# Fitting a minibinder to a bacterial effector binding domain

How does a small helical protein grip a surface that mixes aromatic rings, aliphatic side chains and acidic groups? Covering nonpolar atoms is generally favorable, but polar atoms that lose their water need new partners. The surface here belongs to the effector binding domain of a transcriptional regulator from Actinomycetes.

Target sequence: MSYDIRFQDRDEQPAGVVAGDVTVDRIADFIGAAFRKVVAVAERSGTALAGPPFARYRPLPGGVWNVEAGFPLDREIAPDGEVEPTALPAGPVVTTVHVGGYDTVEPAYIALTSWIAEHGYLTVGEAWECYLDGPNVPDPRTEIVMPVTRPDARLN

Starting binder, 63 residues: MKKKLSKKLQKIVDKWEFPESIKKVFEENADIFNEHYEKYGDKPEAKRLMIIQLIDLLAKINR

The predicted pose of the binder on its target:
């Protein structure tokens, strides 16, 4: 119920992802396949994974979702098949770690969204989930990350 | 013609206990959220994506 919410200023993080426009019912299968493809490319290229896998979400019209799923990497890669280079953006984020099954993360999103509003920040229209534990952990940790801006950070 | 959130979705949003300013965004954009709810219902993965949809709307409102 209670979340430890943190404000952090992050550096840009190179990543390898598979990106797709998918409906909600297809997201889990998409993400699983994406993670396997990125691992295969990293192994093939000798590139080190720089952290846990993530999925980055943006809404599209018609109930479709743009999903980028993959791993942070220790360096930029070239495109390789379906795997593309990207980066998680630099700048301020608000984050928390949820402990529990993937189907229980809703309260973490509520807490983050409320905290952002109450502390005078603005969302930028996206969020990503970092899966800190493997699929066989009973109550896995999921970090949820929301980039933000401040209203007074615009032209003053 | 402003649409209202469906009765079932309104109950869900009321339970979420957002600040009133955020709850108002759901209510003022009921067409979008009713459509999402019609497609996906109460599924936990769909509800968290509804909150990401809200985040996108908040960003656009503040632009």

All structures and outcomes here are computed predictions, untested by experiment. Each mutant is made from the best design so far, called the baseline, and compared with it.

## 1. K47E

Problem: What does K47E, a charge reversal in binder helix 3, do?

Solution: The mutant ranks lower and is dropped. Lys47 forms a salt bridge with target Glu106, whereas Glu47 puts like charges side by side, which probably explains the setback. Binder Trp16 also loses its hydrogen bond to that target glutamate.

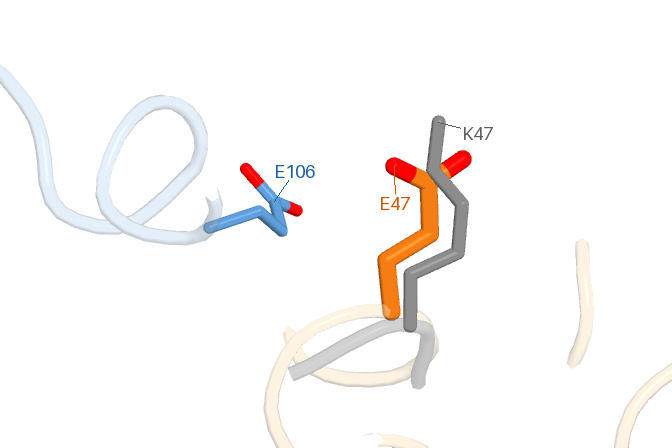
K47E beside target Glu106, with the old side chain gray, the new one orange and the target blue. Each close-up shows one of several predicted models, with close polar atoms joined by dashes; some don't hold up in repeat predictions, and the text doesn't count them.

## 2. F18L and I52R

Problem: How does F18L, in a loop, fare alongside I52R in helix 3?

Solution: Predicted affinity is lower, so the baseline stays. Phe18 rests against target Ile110 and Thr113, while the smaller leucine only grazes the surface. Arg52 keeps isoleucine's neighbors and hydrogen bonds to the backbone of target Tyr57, but brings a charge into largely nonpolar surroundings. Either mutation could be responsible.

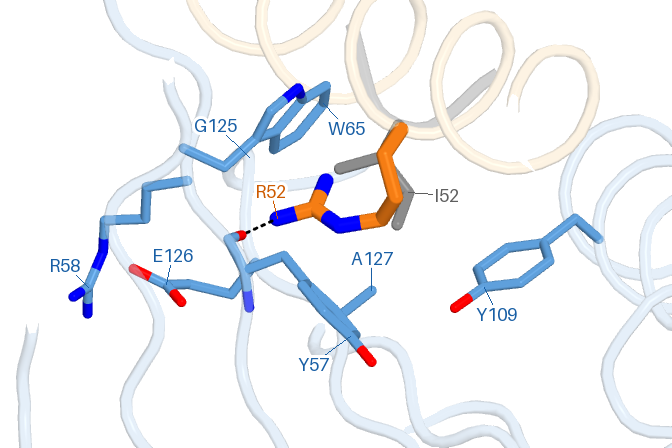
I52R among target Tyr57, Trp65, Tyr109 and Ala127.

## 3. W16M and I52V

Problem: What follows from W16M in helix 1 together with I52V?

Solution: The mutant comes out far ahead in the prediction and becomes the baseline. Met16 retains tryptophan's contact with target Ile110 but gives up Glu106. Val52 still meets target Tyr57, Trp65 and Tyr109, though no longer Ala127. Smaller side chains may let the helices settle more comfortably, but neither mutation can be credited separately.

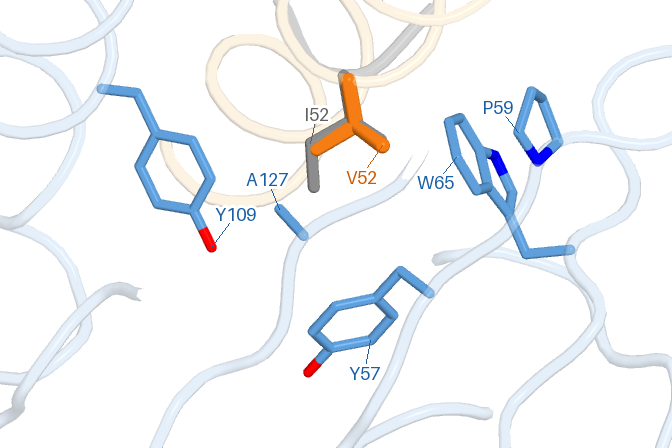
I52V with target Tyr57, Trp65, Tyr109 and Ala127.

## 4. I22E and A46V

Problem: What happens with I22E in helix 2 and A46V in helix 3?

Solution: The pair ranks far lower and is discarded. In the baseline, Ile22 covers target Thr113 and Ala117, and Ala46 skims target Val24. The mutant cannot be placed reliably, so a stranded charge at 22 and crowding at 46 are only possibilities.

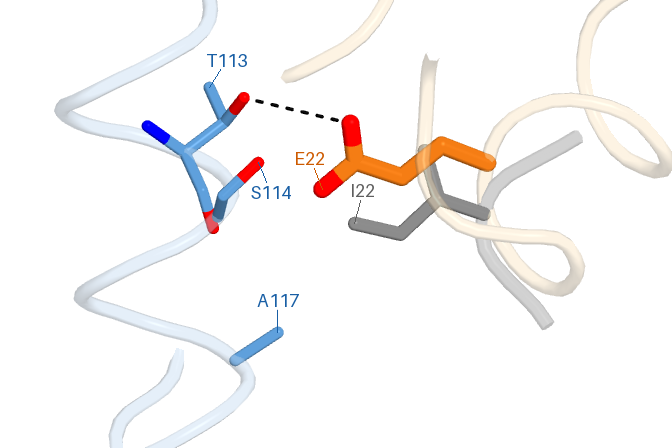
I22E near target Thr113, Ser114 and Ala117.

## 5. I51A and D56E

Problem: How does helix 3 respond to I51A with D56E?

Solution: The mutant underperforms badly in silico. Ile51 lies against target Tyr109 and Ile110, and Asp56 against target Pro59, but the mutant's binding geometry is uncertain. Alanine plausibly leaves a nonpolar gap, although the longer acid may also contribute.

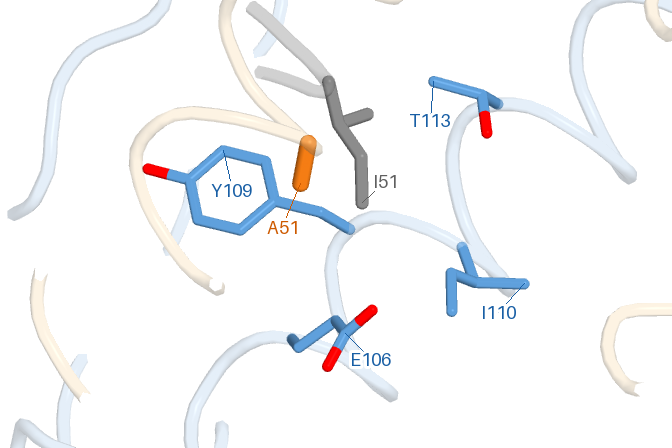
I51A with target Glu106, Tyr109, Ile110 and Thr113.

## 6. M16L

Problem: Does M16L, exchanging one nonpolar residue for another in helix 1, matter?

Solution: The modelled interaction gets much weaker, and Met16 stays. Both side chains touch target Ile110, and binder Ala59 even gains a backbone hydrogen bond to target Thr123. The contacts do not explain this result.

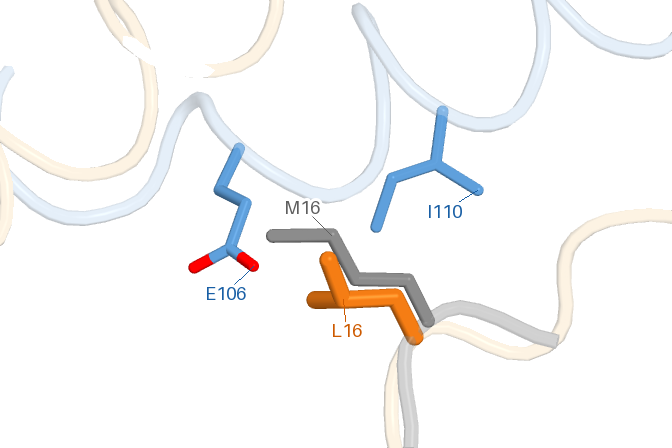
M16L beside target Glu106 and Ile110.

## 7. L54N

Problem: What is the effect of L54N in helix 3?

Solution: Predicted affinity is far lower. Leu54 only brushes target Thr113, yet with asparagine no dependable complex emerges. Leucine may support the binder's own fold, a job less suited to a polar residue that forms helices poorly.

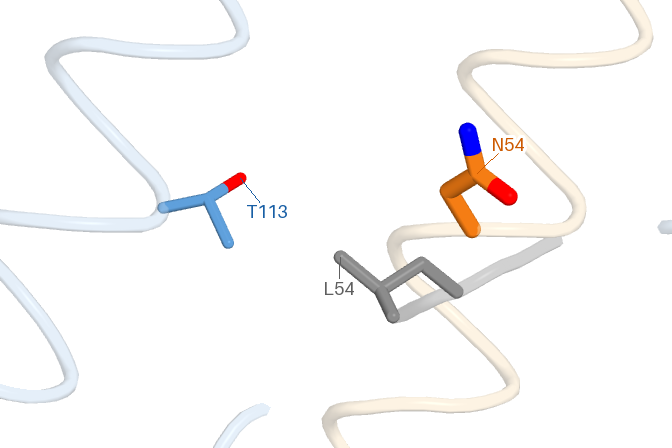
L54N overlaid on the baseline's pose, near target Thr113.

## 8. A59S

Problem: What does adding a hydroxyl to helix 3 through A59S do?

Solution: The ranking is essentially unchanged, and alanine stays. Ser59 keeps alanine's contact with target Val124 and adds a backbone hydrogen bond to target Thr123. An extra hydrogen bond need not pay, perhaps because it replaces one with water.

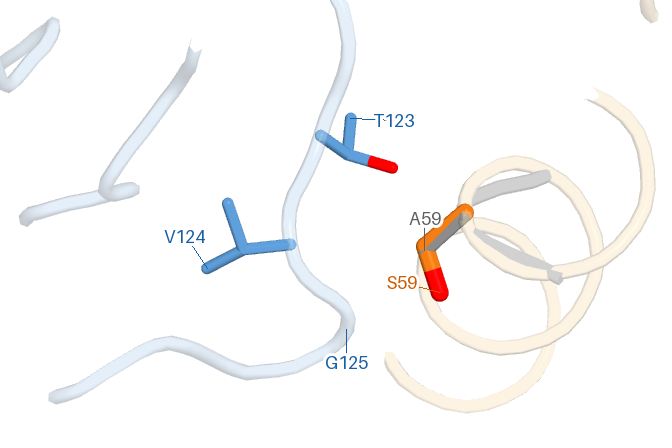
A59S beside target Thr123, Val124 and Gly125.

## 9. F18Q and K39L

Problem: Where does the loop mutation F18Q, joined by K39L in helix 2, leave the design?

Solution: It falls far behind in the prediction. Gln18 still touches target Ile110 but trades phenylalanine's packing against Thr113 for a hydrogen bond. Leu39 loses lysine's bond to the backbone of target Gly62, and binder Met16 and Ile22 also lose contacts. Looser nonpolar packing is a possible cause.

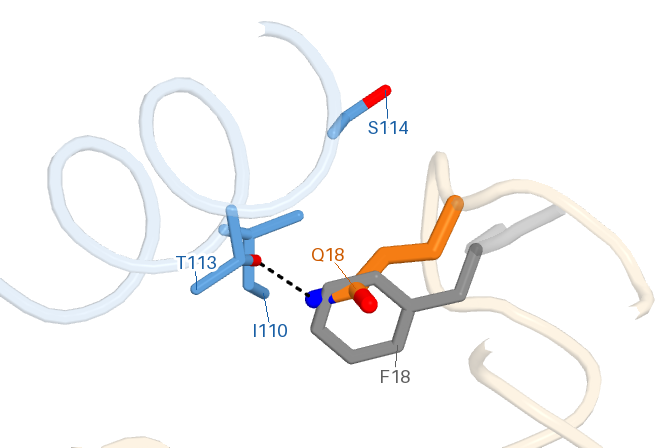
F18Q with target Ile110, Thr113 and Ser114.

## 10. N62M

Problem: How does N62M, at the end of helix 3, fare?

Solution: It ranks far below the baseline. Asn62 sits against target Leu122, a seemingly suitable neighbor for methionine, yet the mutant has no trustworthy placement. That contact offers no explanation.

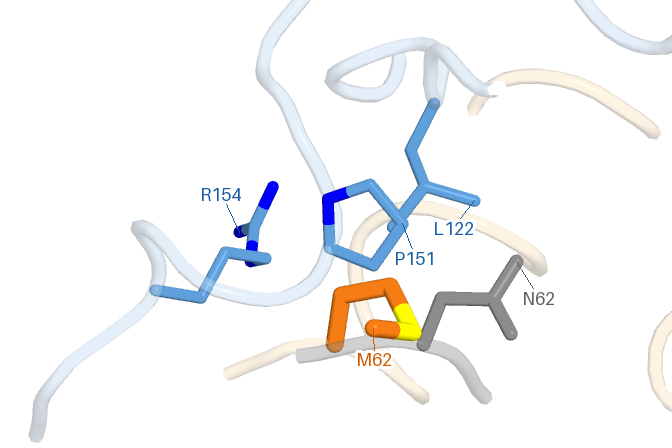
N62M near target Leu122, Pro151 and Arg154.

## 11. I22Y and R48I

Problem: What comes of I22Y in helix 2 with R48I in helix 3?

Solution: The mutant underperforms by a wide margin in silico. Arg48 lies along target Val105 and Tyr109 and forms a salt bridge with Glu129, which isoleucine cannot replace. Tyrosine may also be too bulky at 22. Both ideas are tentative because the mutant's position on the target is unresolved.

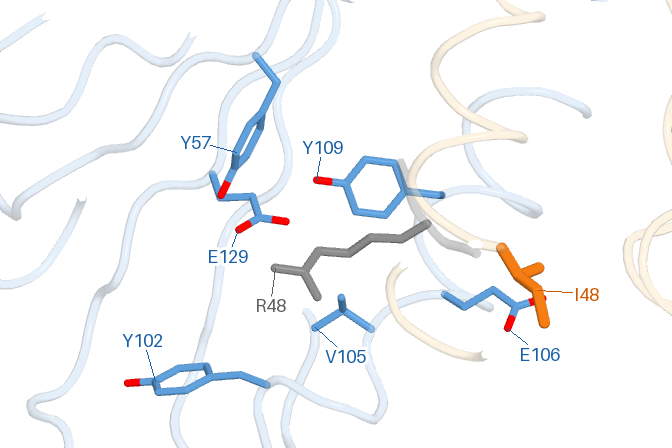
R48I overlaid on the baseline's pose, with target Val105, Tyr109 and Glu129.

## 12. Y40M and N62I

Problem: What about Y40M in helix 2 and N62I in helix 3?

Solution: Predicted affinity drops sharply. Tyr40 contacts target Thr23, Val24 and Gly63, hydrogen bonding to the backbone of the latter two, while Asn62 meets target Leu122. The new contacts cannot be read reliably. Losing tyrosine's ring and hydroxyl may hurt, but mutant 10 suggests that replacing Asn62 could suffice.

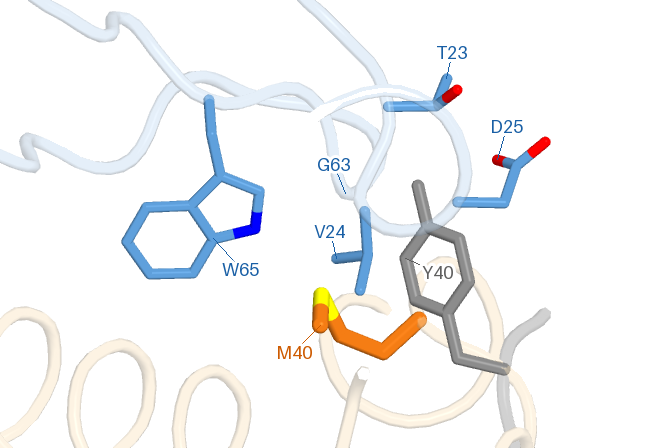
Y40M overlaid on the baseline's pose, with target Thr23, Val24 and Gly63.

## 13. E45F

Problem: What does E45F do in the loop before helix 3?

Solution: The modelled interaction gets stronger, and this mutant becomes the baseline. Glu45 hardly reaches target Val24, whereas Phe45 nestles against target Ile27, Ala28, Ile31 and Tyr57. Covering this nonpolar patch with a ring apparently outweighs the contacts that binder Ile22 and Lys39 lose.

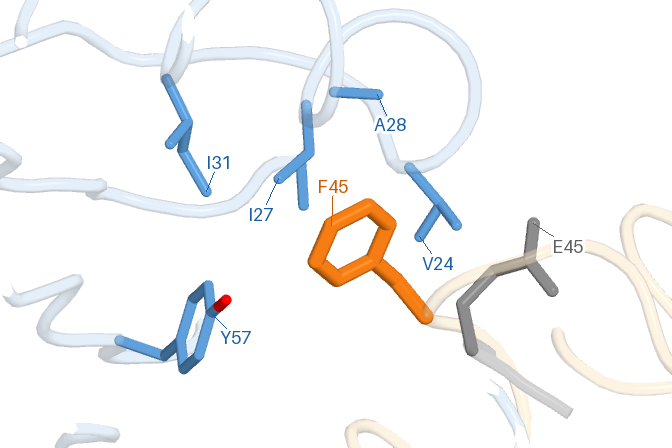
E45F among target Val24, Ile27, Ala28, Ile31 and Tyr57.

## 14. I55Q and D56Y

Problem: How do the helix 3 neighbors I55Q and D56Y fare together?

Solution: They rank lower and are set aside. Gln55 hydrogen bonds to target Thr113 and Thr123 but loses isoleucine's packing against Thr113, Gly125 and Glu126. Tyr56 reaches beyond target Pro59 to bond with Tyr57, Gly125 and Glu126. Meanwhile binder Phe45 loses target Ala28 and Ile31, so the new polar contacts may not repay the lost packing.

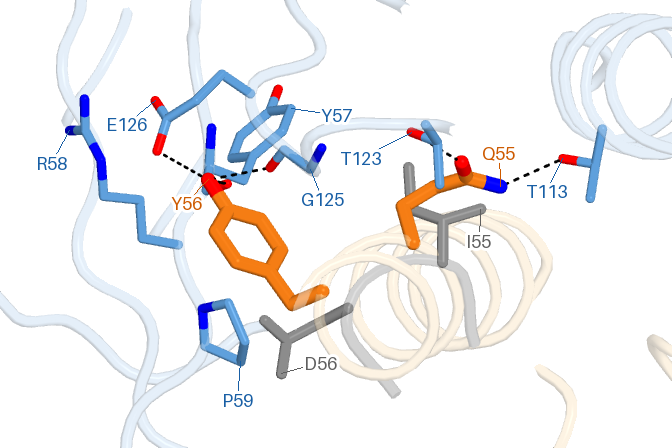
I55Q and D56Y with target Tyr57, Pro59, Thr113, Thr123, Gly125 and Glu126.

## 15. I61A

Problem: What happens when I61A shortens a side chain in helix 3?

Solution: The prediction is about level, and the baseline stays. Neither residue makes lasting contact with the target, which probably explains the tolerance, although binder Val52 loses touch with target Tyr57.

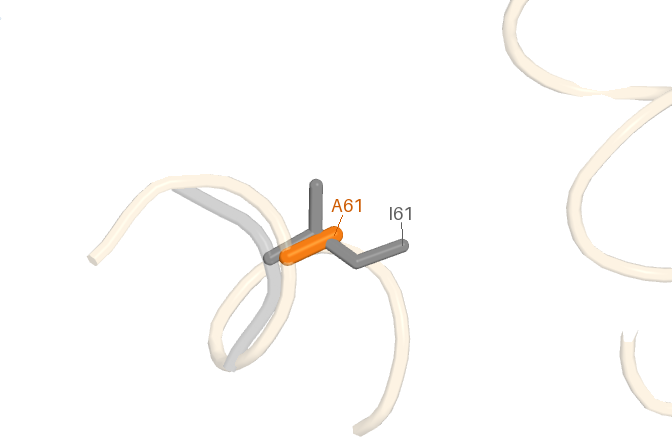
I61A, with no target residue close enough to draw.

## 16. A59S

Problem: Does A59S behave differently now that the binder carries Phe45?

Solution: It again ranks about the same and is not kept. Serine, like alanine, rests on target Val124, this time without the added hydrogen bond. Either small side chain seems acceptable.

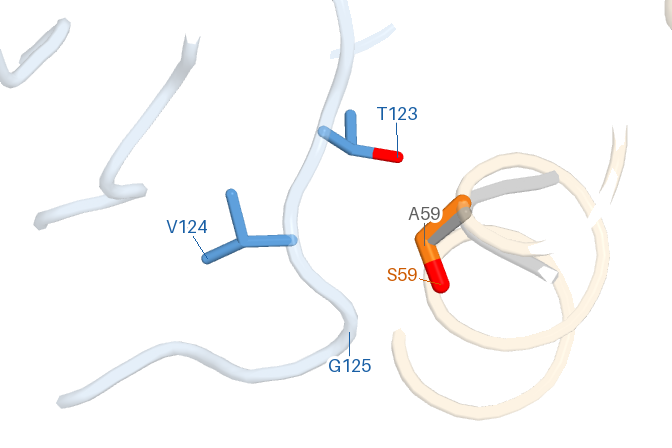
A59S with target Thr123, Val124 and Gly125.

## 17. H36Y and D56Y

Problem: What results from pairing H36Y in helix 2 with D56Y?

Solution: The modelled interaction becomes much weaker. His36 scarcely meets target Val24, while Tyr36 leans on both Val24 and Trp65. Tyr56 merely keeps aspartate's contact with target Pro59, and binder Tyr40 loses target Asp25. These modest shifts do not readily explain so large a drop.

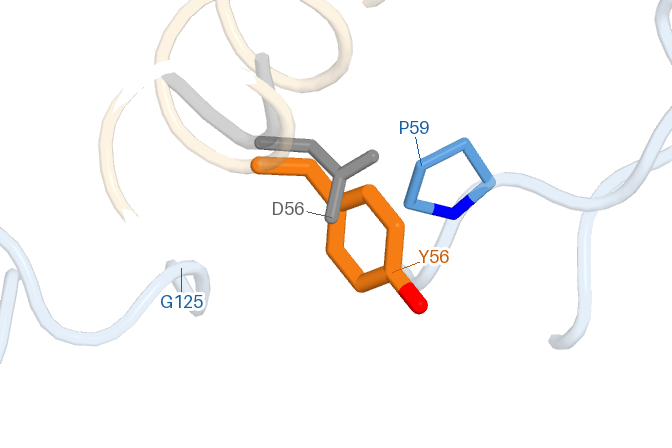
D56Y beside target Pro59 and Gly125.

## 18. H36Y and I55Q

Problem: And if H36Y accompanies I55Q?

Solution: This mutant comes out far behind in the prediction. Tyr36 settles against target Val24, and Gln55 again exchanges some of isoleucine's packing for a hydrogen bond to target Thr113. Binder Val52 and Gln53 lose target Tyr57 and Pro59 respectively, suggesting that helix 3 sits less snugly.

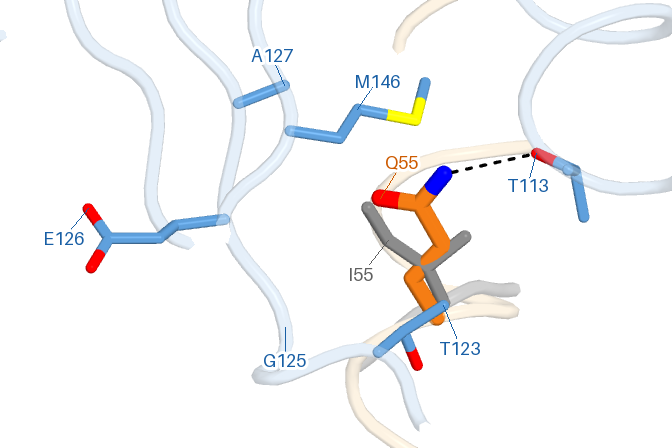
I55Q among target Thr113, Thr123, Gly125, Glu126 and Met146.

## 19. H36Y

Problem: What does H36Y do alone?

Solution: It underperforms in silico, and histidine stays. Tyrosine gains packing against target Val24 and Trp65, but binder Tyr40 loses target Asp25, as in both pairings. The larger ring may disturb its helix neighbor. Both pairs fare worse still, suggesting that D56Y and I55Q each add a cost alongside it.

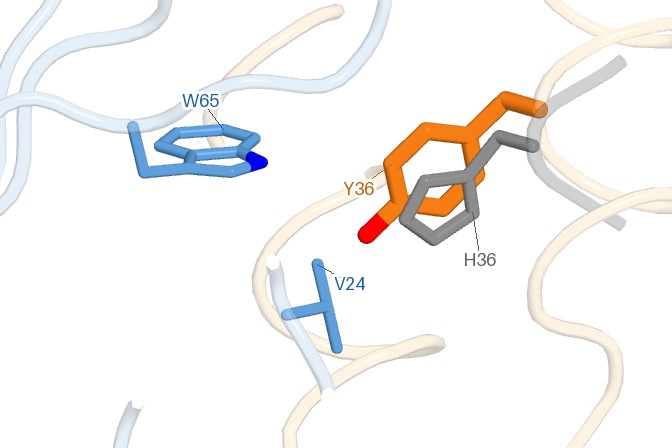
H36Y beside target Val24 and Trp65.

## What this target wants

The best design is mutant 13, which carries W16M, I52V and E45F and ranks far above the start, with a confidently predicted interface.

Final sequence: MKKKLSKKLQKIVDKMEFPESIKKVFEENADIFNEHYEKYGDKPFAKRLMIVQLIDLLAKINR

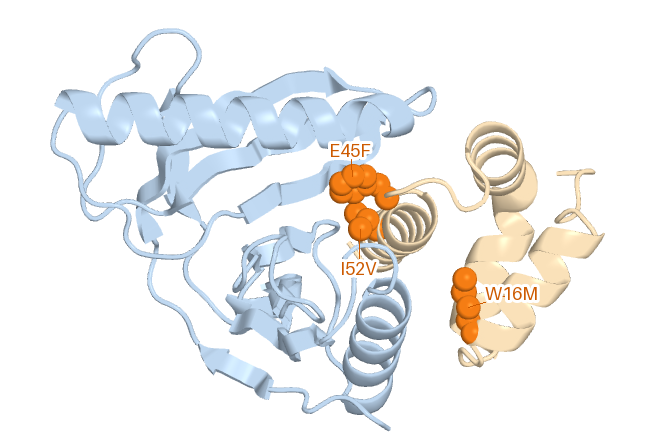
The final complex, with the target pale blue, the binder pale orange and side chains that differ from the start as orange spheres.

The predictions favor a largely nonpolar face on binder helix 3. Leu49 and Val52 meet target Tyr57 and Trp65, Ile51 covers target Tyr109 and Ile110, and Ile55 reaches target Thr123 and Met146. Beside them, positive Lys47 and Arg48 face target Glu106 and Glu129.

Around that helix, the favored binder has phenylalanine at 45 to cover the patch around target Ile27 and Ile31, the only gain traced to a single mutation. It also has methionine at 16 and aromatic rings at 18 and 40, and it keeps Leu54 and Asn62 despite their sparse contacts. Serine at 59 and alanine at 61 are tolerated.

The predictions disfavor an acid at binder position 47, leucine at 16 and tyrosine at 36. Paired mutations also caution, less directly, against charge at 22 or 52, alanine at 51 and glutamine at 18 or 55. Here they favor well-placed nonpolar packing over added hydrogen bonds.